The starting design is a 66-residue minibinder directed at a bacterial glycosyltransferase family 2 protein.

Target sequence: MMKNQPLVSIITPFLNTETFIREAIESVLIQSYENWELLLVDDGSTDGSTAIAQEYASLYPEKVHYLDHDGHQNCGKSTSRNLGISKAKGKYIAFLDADDVFLPQKLEQQVAILESQPETGTGYGAHSTLA

Starting binder sequence: QSSENFMIAKIDGKLYVVEGNKIKPVTIEKVDEGYQLTIDDDDDDDDDDDYKTLTLTKEQLEILLR

This is the structural model for those sequences.
């Protein structure tokens, strides 16, 4: 594993999104940035969403994780998102709605922005014209 | 619709959010139910509802700050 490629945890709560969730998951699989985990948090779905999410978790067991509430309960979007947060292992946390998609370079671009922050411990700041 | 598509990062013990190509600090307030994280919108573009809030327990907040 590359030491300078921090892990991004992507949290996707879902409820009854069988017509959208596959496309959302596929948008993560094609990311140019490779060091991610996807936490699919089922909020008590009664449609095909559960089967789709579990299918991807089975196909990519190292990176895609299916999470559920006790008893397959509907606990609300905020509670489901917070369950994902509690299981996340990444330095960065990203949120993807189950009816939306990431563009292929989203994670790469946003991680690059975050990694360029001046917390590097250097004396940078007084000499803005230096390379 | 897509108001939930953002990234949270811990940098040097502080929380930030990335939306598009902008980095914004996260405001944390202690509330009766735990802690409420609010994303400041320093771009005063208009009065659209760009506020993102998470209400977390102390334990959940500590996971984000870990």
């Amino acid at each position: 594993m590359m030491k300078n490629q921090p892990l991004v945890s992507i949290i996707t709560p879902f409820l009854n999104t069988e017509t959208f969730i596959r496309e959302a998951i596929e948008s993560v699989l094609i990311q140019s940035y490779e060091n991610w985990e996807l936490l699919l948090v089922d909020d008590g779905s009664t449609d095909g969403s559960t089967a789709i999410a579990q299918e991807y978790a089975s196909l990519y067991p190292e990176k895609v994780h299916y999470l559920d509430h006790d008893g397959h309960q509907n606990c609300g979007k905020s509670t489901s998102r917070n369950l994902g947060i509690s299981k996340a292992k990444g330095k960065y946390i990203a949120f993807l709605d189950a009816d939306d998609v990431f563009l292929p370079q989203k994670l790469e671009q946003q991680v690059a922005i975050l990694e360029s922050q001046p917390e590097t411990g250097t004396g940078y700041g007084a000499h803005s014209t230096l390379a | 619709q897509s108001s939930e598509n953002f990234m949270i990062a811990k940098i040097d013990g502080k929380l930030y959010v990335v939306e598009g190509n902008k980095i914004k600090p996260v405001t944390i307030e202690k509330v009766d139910e735990g802690y409420q994280l609010t994303i400041d919108d320093d771009d005063d573009d208009d009065d659209d509802d760009d506020y993102k809030t998470l209400t977390l327990t102390k334990e959940q907040l500590e996971i984000l700050l870990r």

The binder's first strand runs alongside a target strand, with a backbone hydrogen bond from binder I8 to target I93. Binder M7, A9, V18 and I23 cover a patch formed by target Y92, A94 and the helical stretch from Q110 to Q117. Binder L54 through L64 meet a second helix, at target R81 to S86. All structures and binding effects described here are computed estimates, untested by experiment.

## Round 1: L56F

Binder L56, in the sixth strand, rests against target N82. Bearing L56F, the binder is predicted to bind less strongly. The variant cannot be placed reliably on the target; a rigid ring may fit poorly beside this helix.

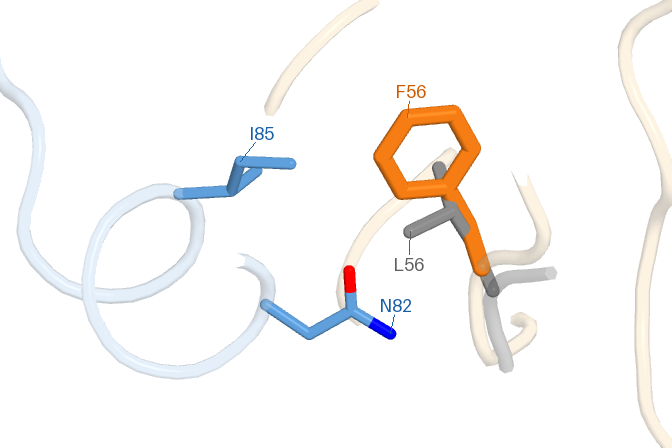
L56F overlaid on the earlier pose near target N82 and I85, with the old side chain gray, the new one orange and target residues blue. Dashes in these pictures mark polar contacts in a single prediction; the discussion ignores those that don't recur across predictions.

## Round 2: T55I and I63R

Binder T55 hydrogen-bonds through its backbone to target N82, and helical I63 lies against target S86. With T55I and I63R in place, the model has the binder underperforming the incumbent, still the starting design. No dependable pose emerges, and neither mutation can be singled out.

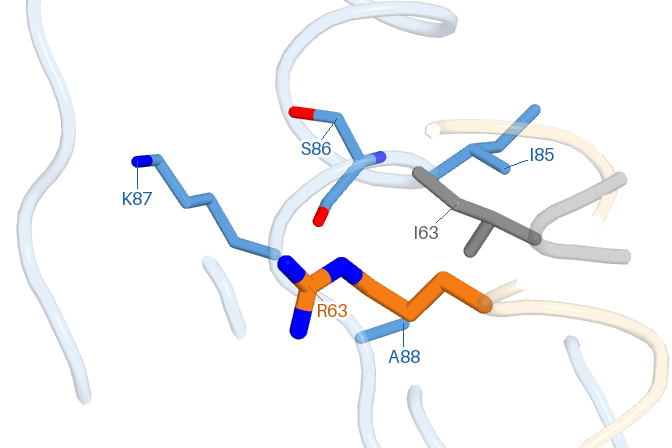
I63R near target I85, S86 and K87.

## Round 3: A9P and L56Y

Binder A9, in the first strand, touches target Y92 and L114, while L56 touches target N82. Our model suggests that A9P with L56Y hinders recognition of the target. The binding geometry is uncertain. Proline lacks the backbone NH used in strand pairing, and tyrosine puts another ring at position 56, so either could contribute.

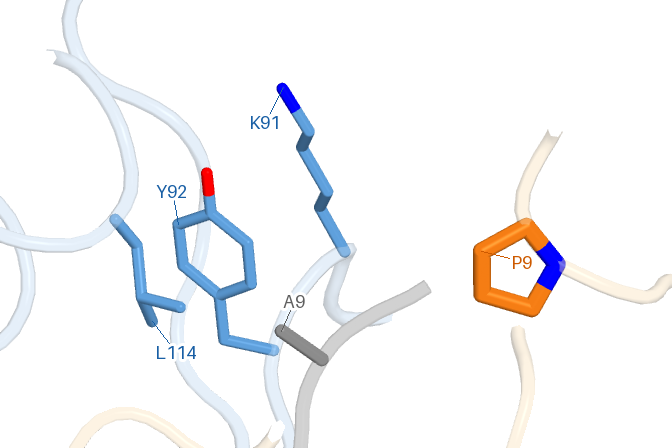
A9P overlaid on the earlier pose near target Y92 and L114.

## Round 4: A9L

A9L alone enlarges the binder's methyl side chain beside target Y92 and L114. Under this mutation, predicted affinity moves downward. The model finds no convincing placement, perhaps because there is too little room for leucine.

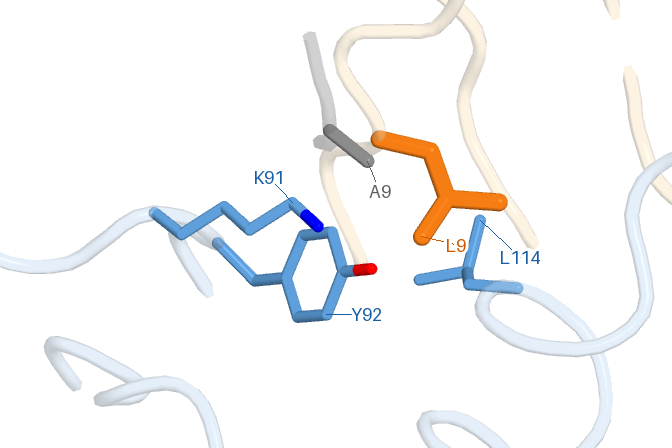
A9L overlaid on the earlier pose near target Y92 and L114.

## Round 5: L56K

L56K swaps the binder leucine next to target N82 for a flexible, charged residue. Put simply, the binder is expected to stick less tightly. Its pose is unresolved. As both lysine and phenylalanine do worse, leucine's compact, nonpolar shape may suit this position.

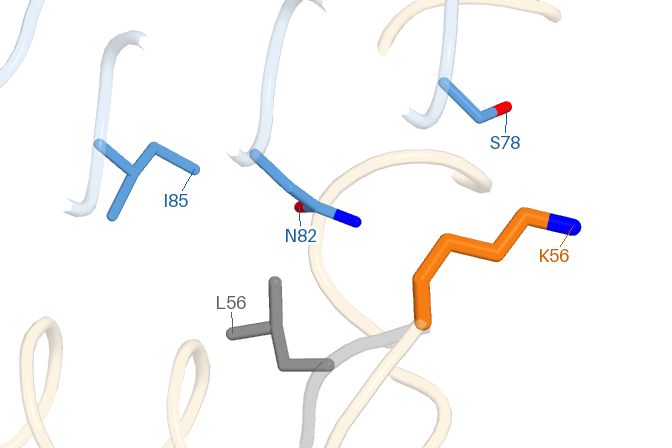
L56K near target S78, N82 and I85.

## Round 6: A9G

A9G removes the binder methyl group that contacts target Y92 and L114. In its presence, modeled binding appears greatly enhanced, and this variant becomes the incumbent. G9 only grazes target Y92, and binder L56 loses its contact with target N82, but binder M7 now also reaches target V8, L107 and V111. Removing the methyl probably lets the strand settle so that methionine enters a hydrophobic pocket more fully.

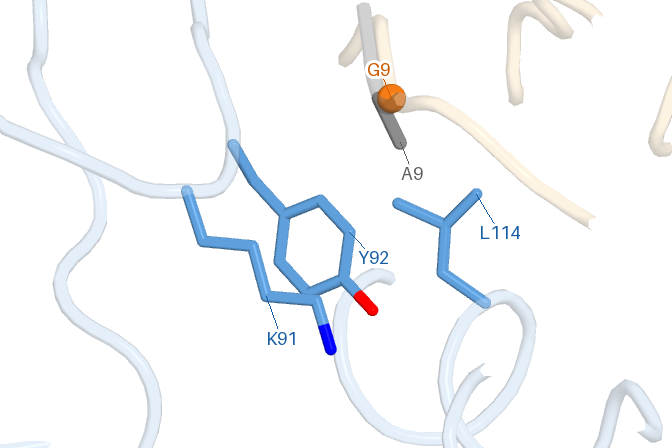
A9G near target K91, Y92 and L114.

## Round 7: G9F

G9F places an aromatic ring where binder G9 skims target Y92. Bearing this substitution, the binder is predicted to bind far less strongly than the incumbent. No trustworthy pose is found, consistent with a strand that needs to lie close to the target here.

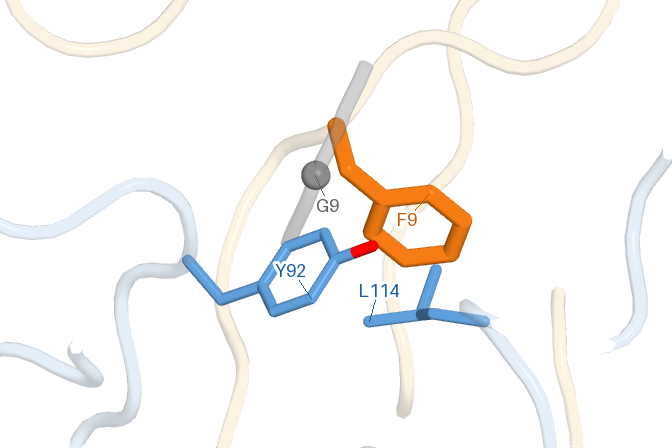
G9F overlaid on the earlier pose near target Y92 and L114.

## Round 8: E4Q and M7R

In the incumbent, binder E4 forms a salt bridge with target K77 but lies near the like-charged target D97. Binder M7 nestles among target V8, Y92, A94, L107, Q110, V111 and L114. With E4Q and M7R in place, the modeled binder falls far short of the incumbent. Its placement is unclear. Burying arginine in a largely nonpolar pocket is a plausible cause, although the salt bridge is removed too.

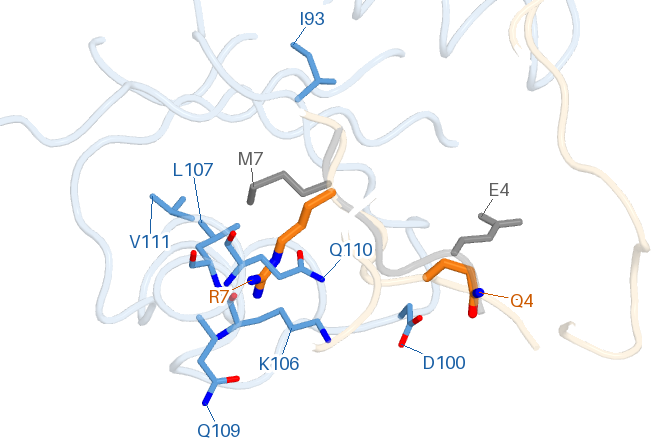
M7R and E4Q overlaid on the earlier pose near target D100, L107, Q110 and V111.

## Round 9: E4S and F6M

E4S replaces the binder's loop glutamate near target K77 and D97, and F6M replaces a ring that lies against target F95 while its backbone pairs with that residue. Our model suggests that together they enhance recognition, and both are carried forward. S4 hydrogen-bonds to target D97 and D100 and touches L96; M6 keeps side-chain contact with target F95. Binder N5 gains a backbone hydrogen bond to target Q110. A small hydroxyl plausibly suits this acidic loop better than a carboxylate, though the pair's effects are not separated.

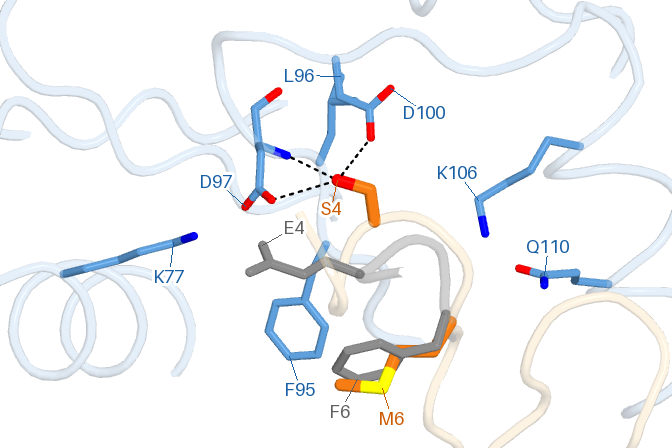
E4S and F6M near target F95, D97 and D100.

## Round 10: M6L and Q60L

Binder M6 contacts target F95, and helical Q60 hydrogen-bonds to target S86. Under M6L and Q60L, computed affinity moves downward. L6 only brushes F95 and nearby target residues, while L60 lies against target N82, I85 and S86 without the hydrogen bond. Either loss could outweigh the added nonpolar contact.

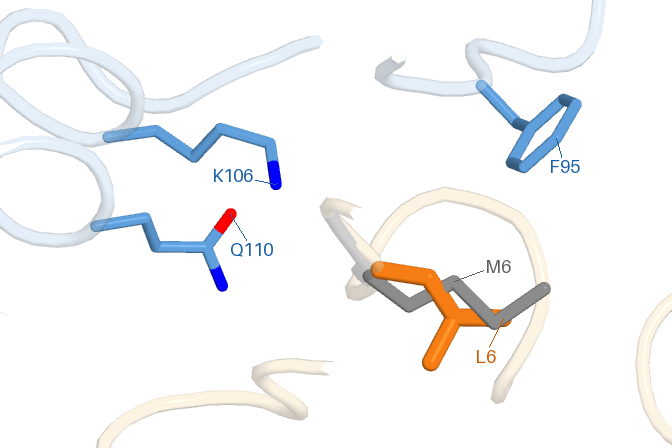
M6L near target F95, K106 and Q110.

## Round 11: K10V and R66L

Binder K10 lightly touches target K91 and Y92, whereas the terminal R66 hydrogen-bonds to the backbone of target A88, K89 and G90. Put simply, K10V with R66L is predicted to make the binder stick much less tightly. V10 remains peripheral, and L66 makes no lasting contact. The likelier cause is the loss of arginine, whose side chain can donate hydrogen bonds to several carbonyls at once.

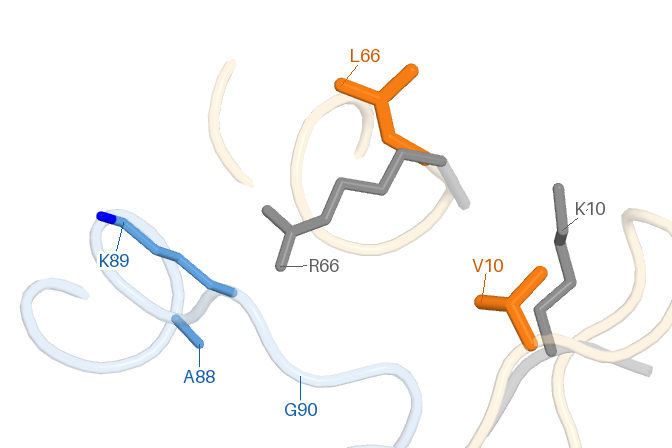
R66L and K10V, shown with target A88, K89 and G90.

## Round 12: M6Y and L54M

Binder M6 lies against target F95, and L54 against target R81. In the presence of M6Y and L54M, predicted binding appears essentially unaffected, and the incumbent stays. Both contacts persist. Methionine, like leucine, can presumably cover the aliphatic part of the arginine side chain.

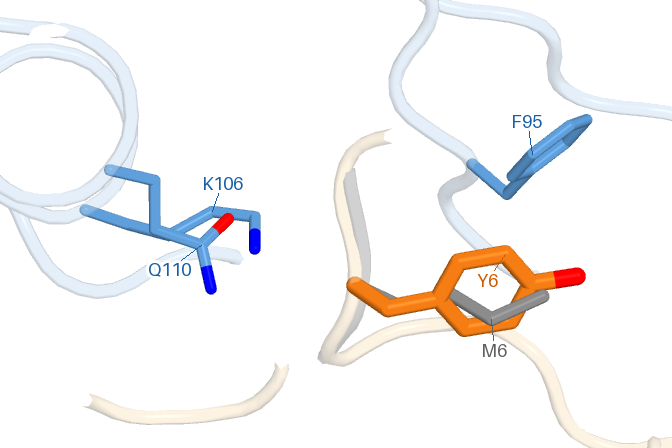
M6Y near target F95, K106 and Q110.

## Round 13: I8M and N21V

Binder I8 pairs with the backbone of target I93 and touches F95, while loop residue N21 just reaches target I113. Bearing I8M and N21V, the binder is expected to bind about as strongly as before, and neither is retained. M8 preserves the backbone bond but loses the F95 contact. V21 meets target I113 more fully, and binder S2 gains a hydrogen bond to target D97. These changes may offset one another.

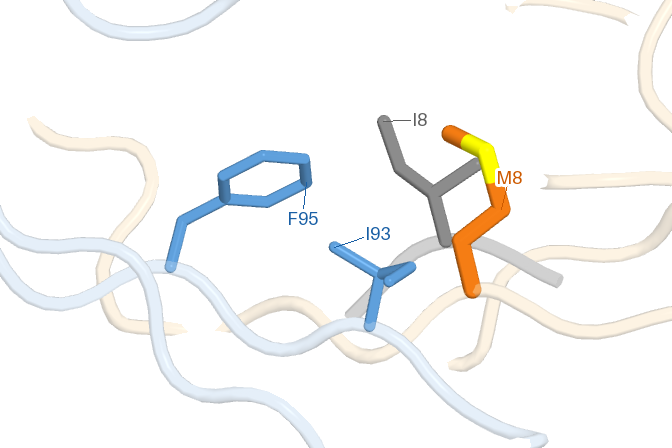
I8M near target I93 and F95.

## Round 14: L54T

L54T shortens the binder side chain resting on target R81. With it in place, the binder is predicted to underperform the incumbent by a wide margin. T54 makes only glancing contact with target S78, R81 and N82. Threonine is probably too short and polar to supply the cover that leucine or methionine provides.

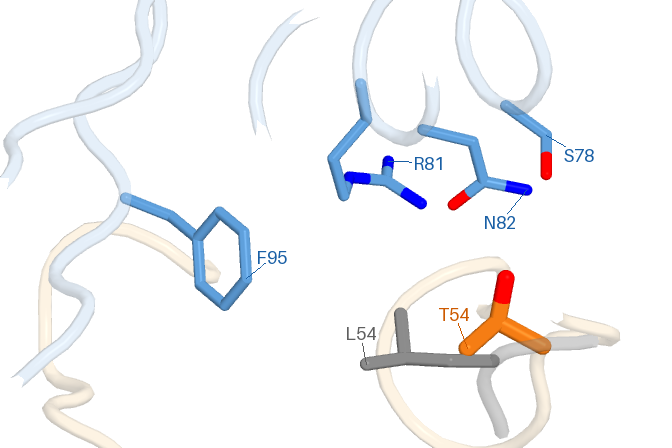
L54T near target S78, R81 and N82.

## Round 15: N5G and I23L

Binder N5 hydrogen-bonds through its backbone to target Q110, and I23, in the third strand, contacts target I113 and Q117. Our model suggests that N5G with I23L enhances recognition, giving a new incumbent. L23 keeps the same partners. G5 retains the Q110 bond and adds one to target K106, and both G5 and M6 now pair with the backbone of target F95. Glycine's conformational freedom may extend the strand pairing, although I23L could share the credit.

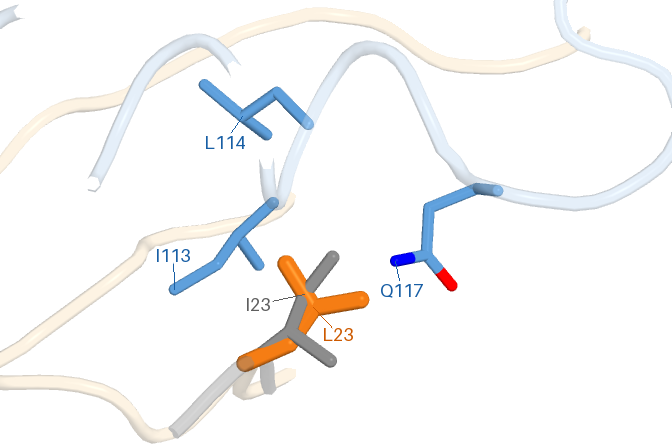
I23L near target I113, L114 and Q117.

## Round 16: G5N and M6F

Binder G5 and M6 both pair with target F95, and G5 also bonds to target K106 and Q110. Under G5N and M6F, which restore the starting residues, modeled affinity moves downward. F6 keeps its pairing and adds side-chain contact with F95. N5 gains a hydrogen bond to target D100 but loses those to F95 and Q110, and binder S4 loses its bond to the target D97 backbone. This supports a role for G5 without isolating it.

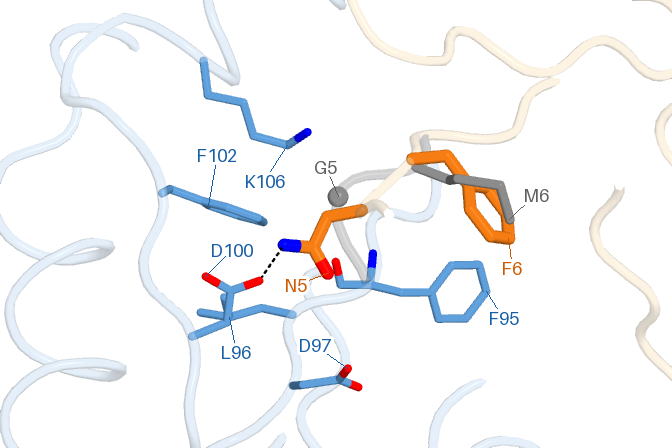
G5N and M6F near target F95, D97, D100 and K106.

## Round 17: L23N and L54Q

Binder L23 covers target I113 and Q117, and L54 covers target R81. Put simply, L23N with L54Q is expected to make the binder stick far less tightly. N23 hydrogen-bonds to target Q117 but leaves I113. Q54 still touches R81 and bonds to target S78 and N82, while binder Q60 loses its bond to target S86. The new polar contacts apparently fail to replace nonpolar burial.

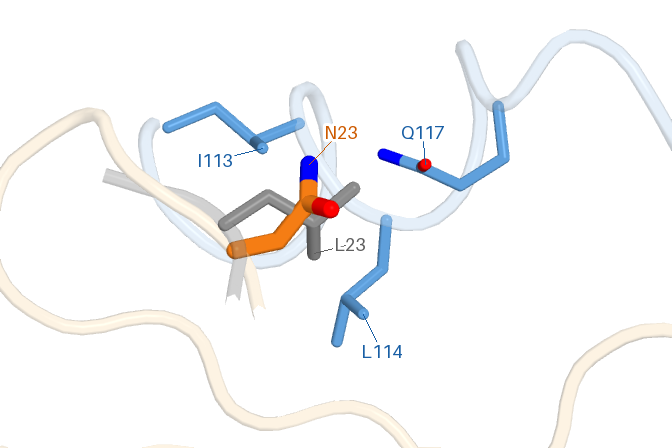
L23N near target I113, L114 and Q117.

## Round 18: L23E and Q60R

These mutations introduce charge at binder L23, beside target I113 and Q117, and at Q60, the partner of target S86. In the presence of L23E and Q60R, predicted binding appears sharply diminished. E23 bonds to Q117 but no longer covers I113, and R60 touches target N82 and S86 without a hydrogen bond. Binder I63 loses target I85, and R66 loses its bonds to target A88 and K89, suggesting that both sides of the interface suffer.

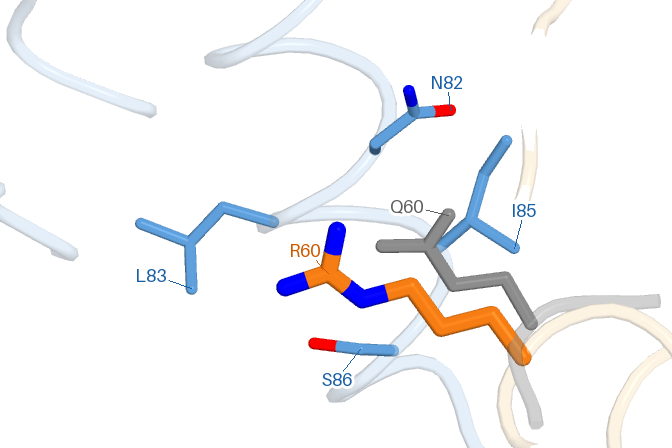
Q60R near target N82, I85 and S86.

## Round 19: M6Y and I8L

Binder M6 and I8 pair with the backbones of target F95 and I93, respectively, and I8 also touches F95. Bearing M6Y and I8L, the binder is predicted to bind less strongly, so the incumbent stands. Both pairings survive and both new side chains contact F95, but binder G5 loses its backbone bond to that residue. A small shift of the strand may be responsible, though the contacts do not show which mutation causes it.

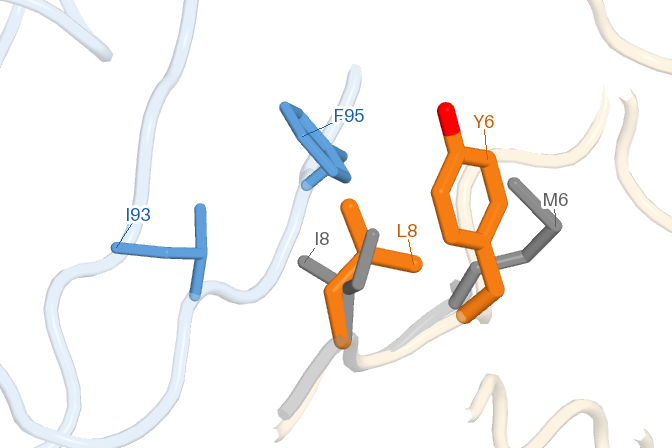
M6Y and I8L near target I93 and F95.

## The final design

The best design is the round 15 variant, which carries E4S, N5G, F6M, A9G and I23L. Its interface is modeled with confidence, and its predicted binding far exceeds that of the start.

Final binder sequence: QSSSGMMIGKIDGKLYVVEGNKLKPVTIEKVDEGYQLTIDDDDDDDDDDDYKTLTLTKEQLEILLR

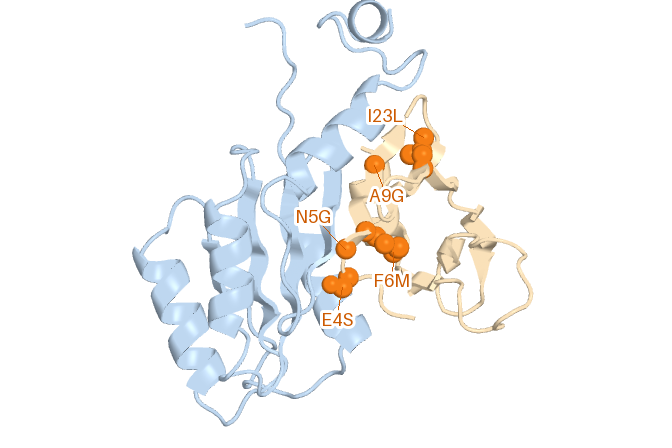
The whole final complex, with the target pale blue, the binder pale orange and side chains that differ from the start as orange spheres.

The predictions favor a binder strand that pairs closely with target I93 and F95 and inserts M7 into the pocket around target V8, L107, V111 and L114. They favor glycine at binder position 9, probably also at 5, and a small hydrogen-bonding residue such as serine at 4, facing target D97 and D100. Side-chain preferences at binder positions 6 and 8 are less clear.

Around this strand, the modeled interface is best served by nonpolar side chains at binder position 23, over target I113, and at 54, over target R81. Binder Q60 and R66 supply hydrogen bonds to target S86 and the A88 to G90 backbone, and appear worth keeping. The predictions argue against bulk at position 9, a ring or lysine at 56, and polar replacements at 54. On evidence from paired mutations only, they also disfavor charge at 7 and polar or charged residues at 23.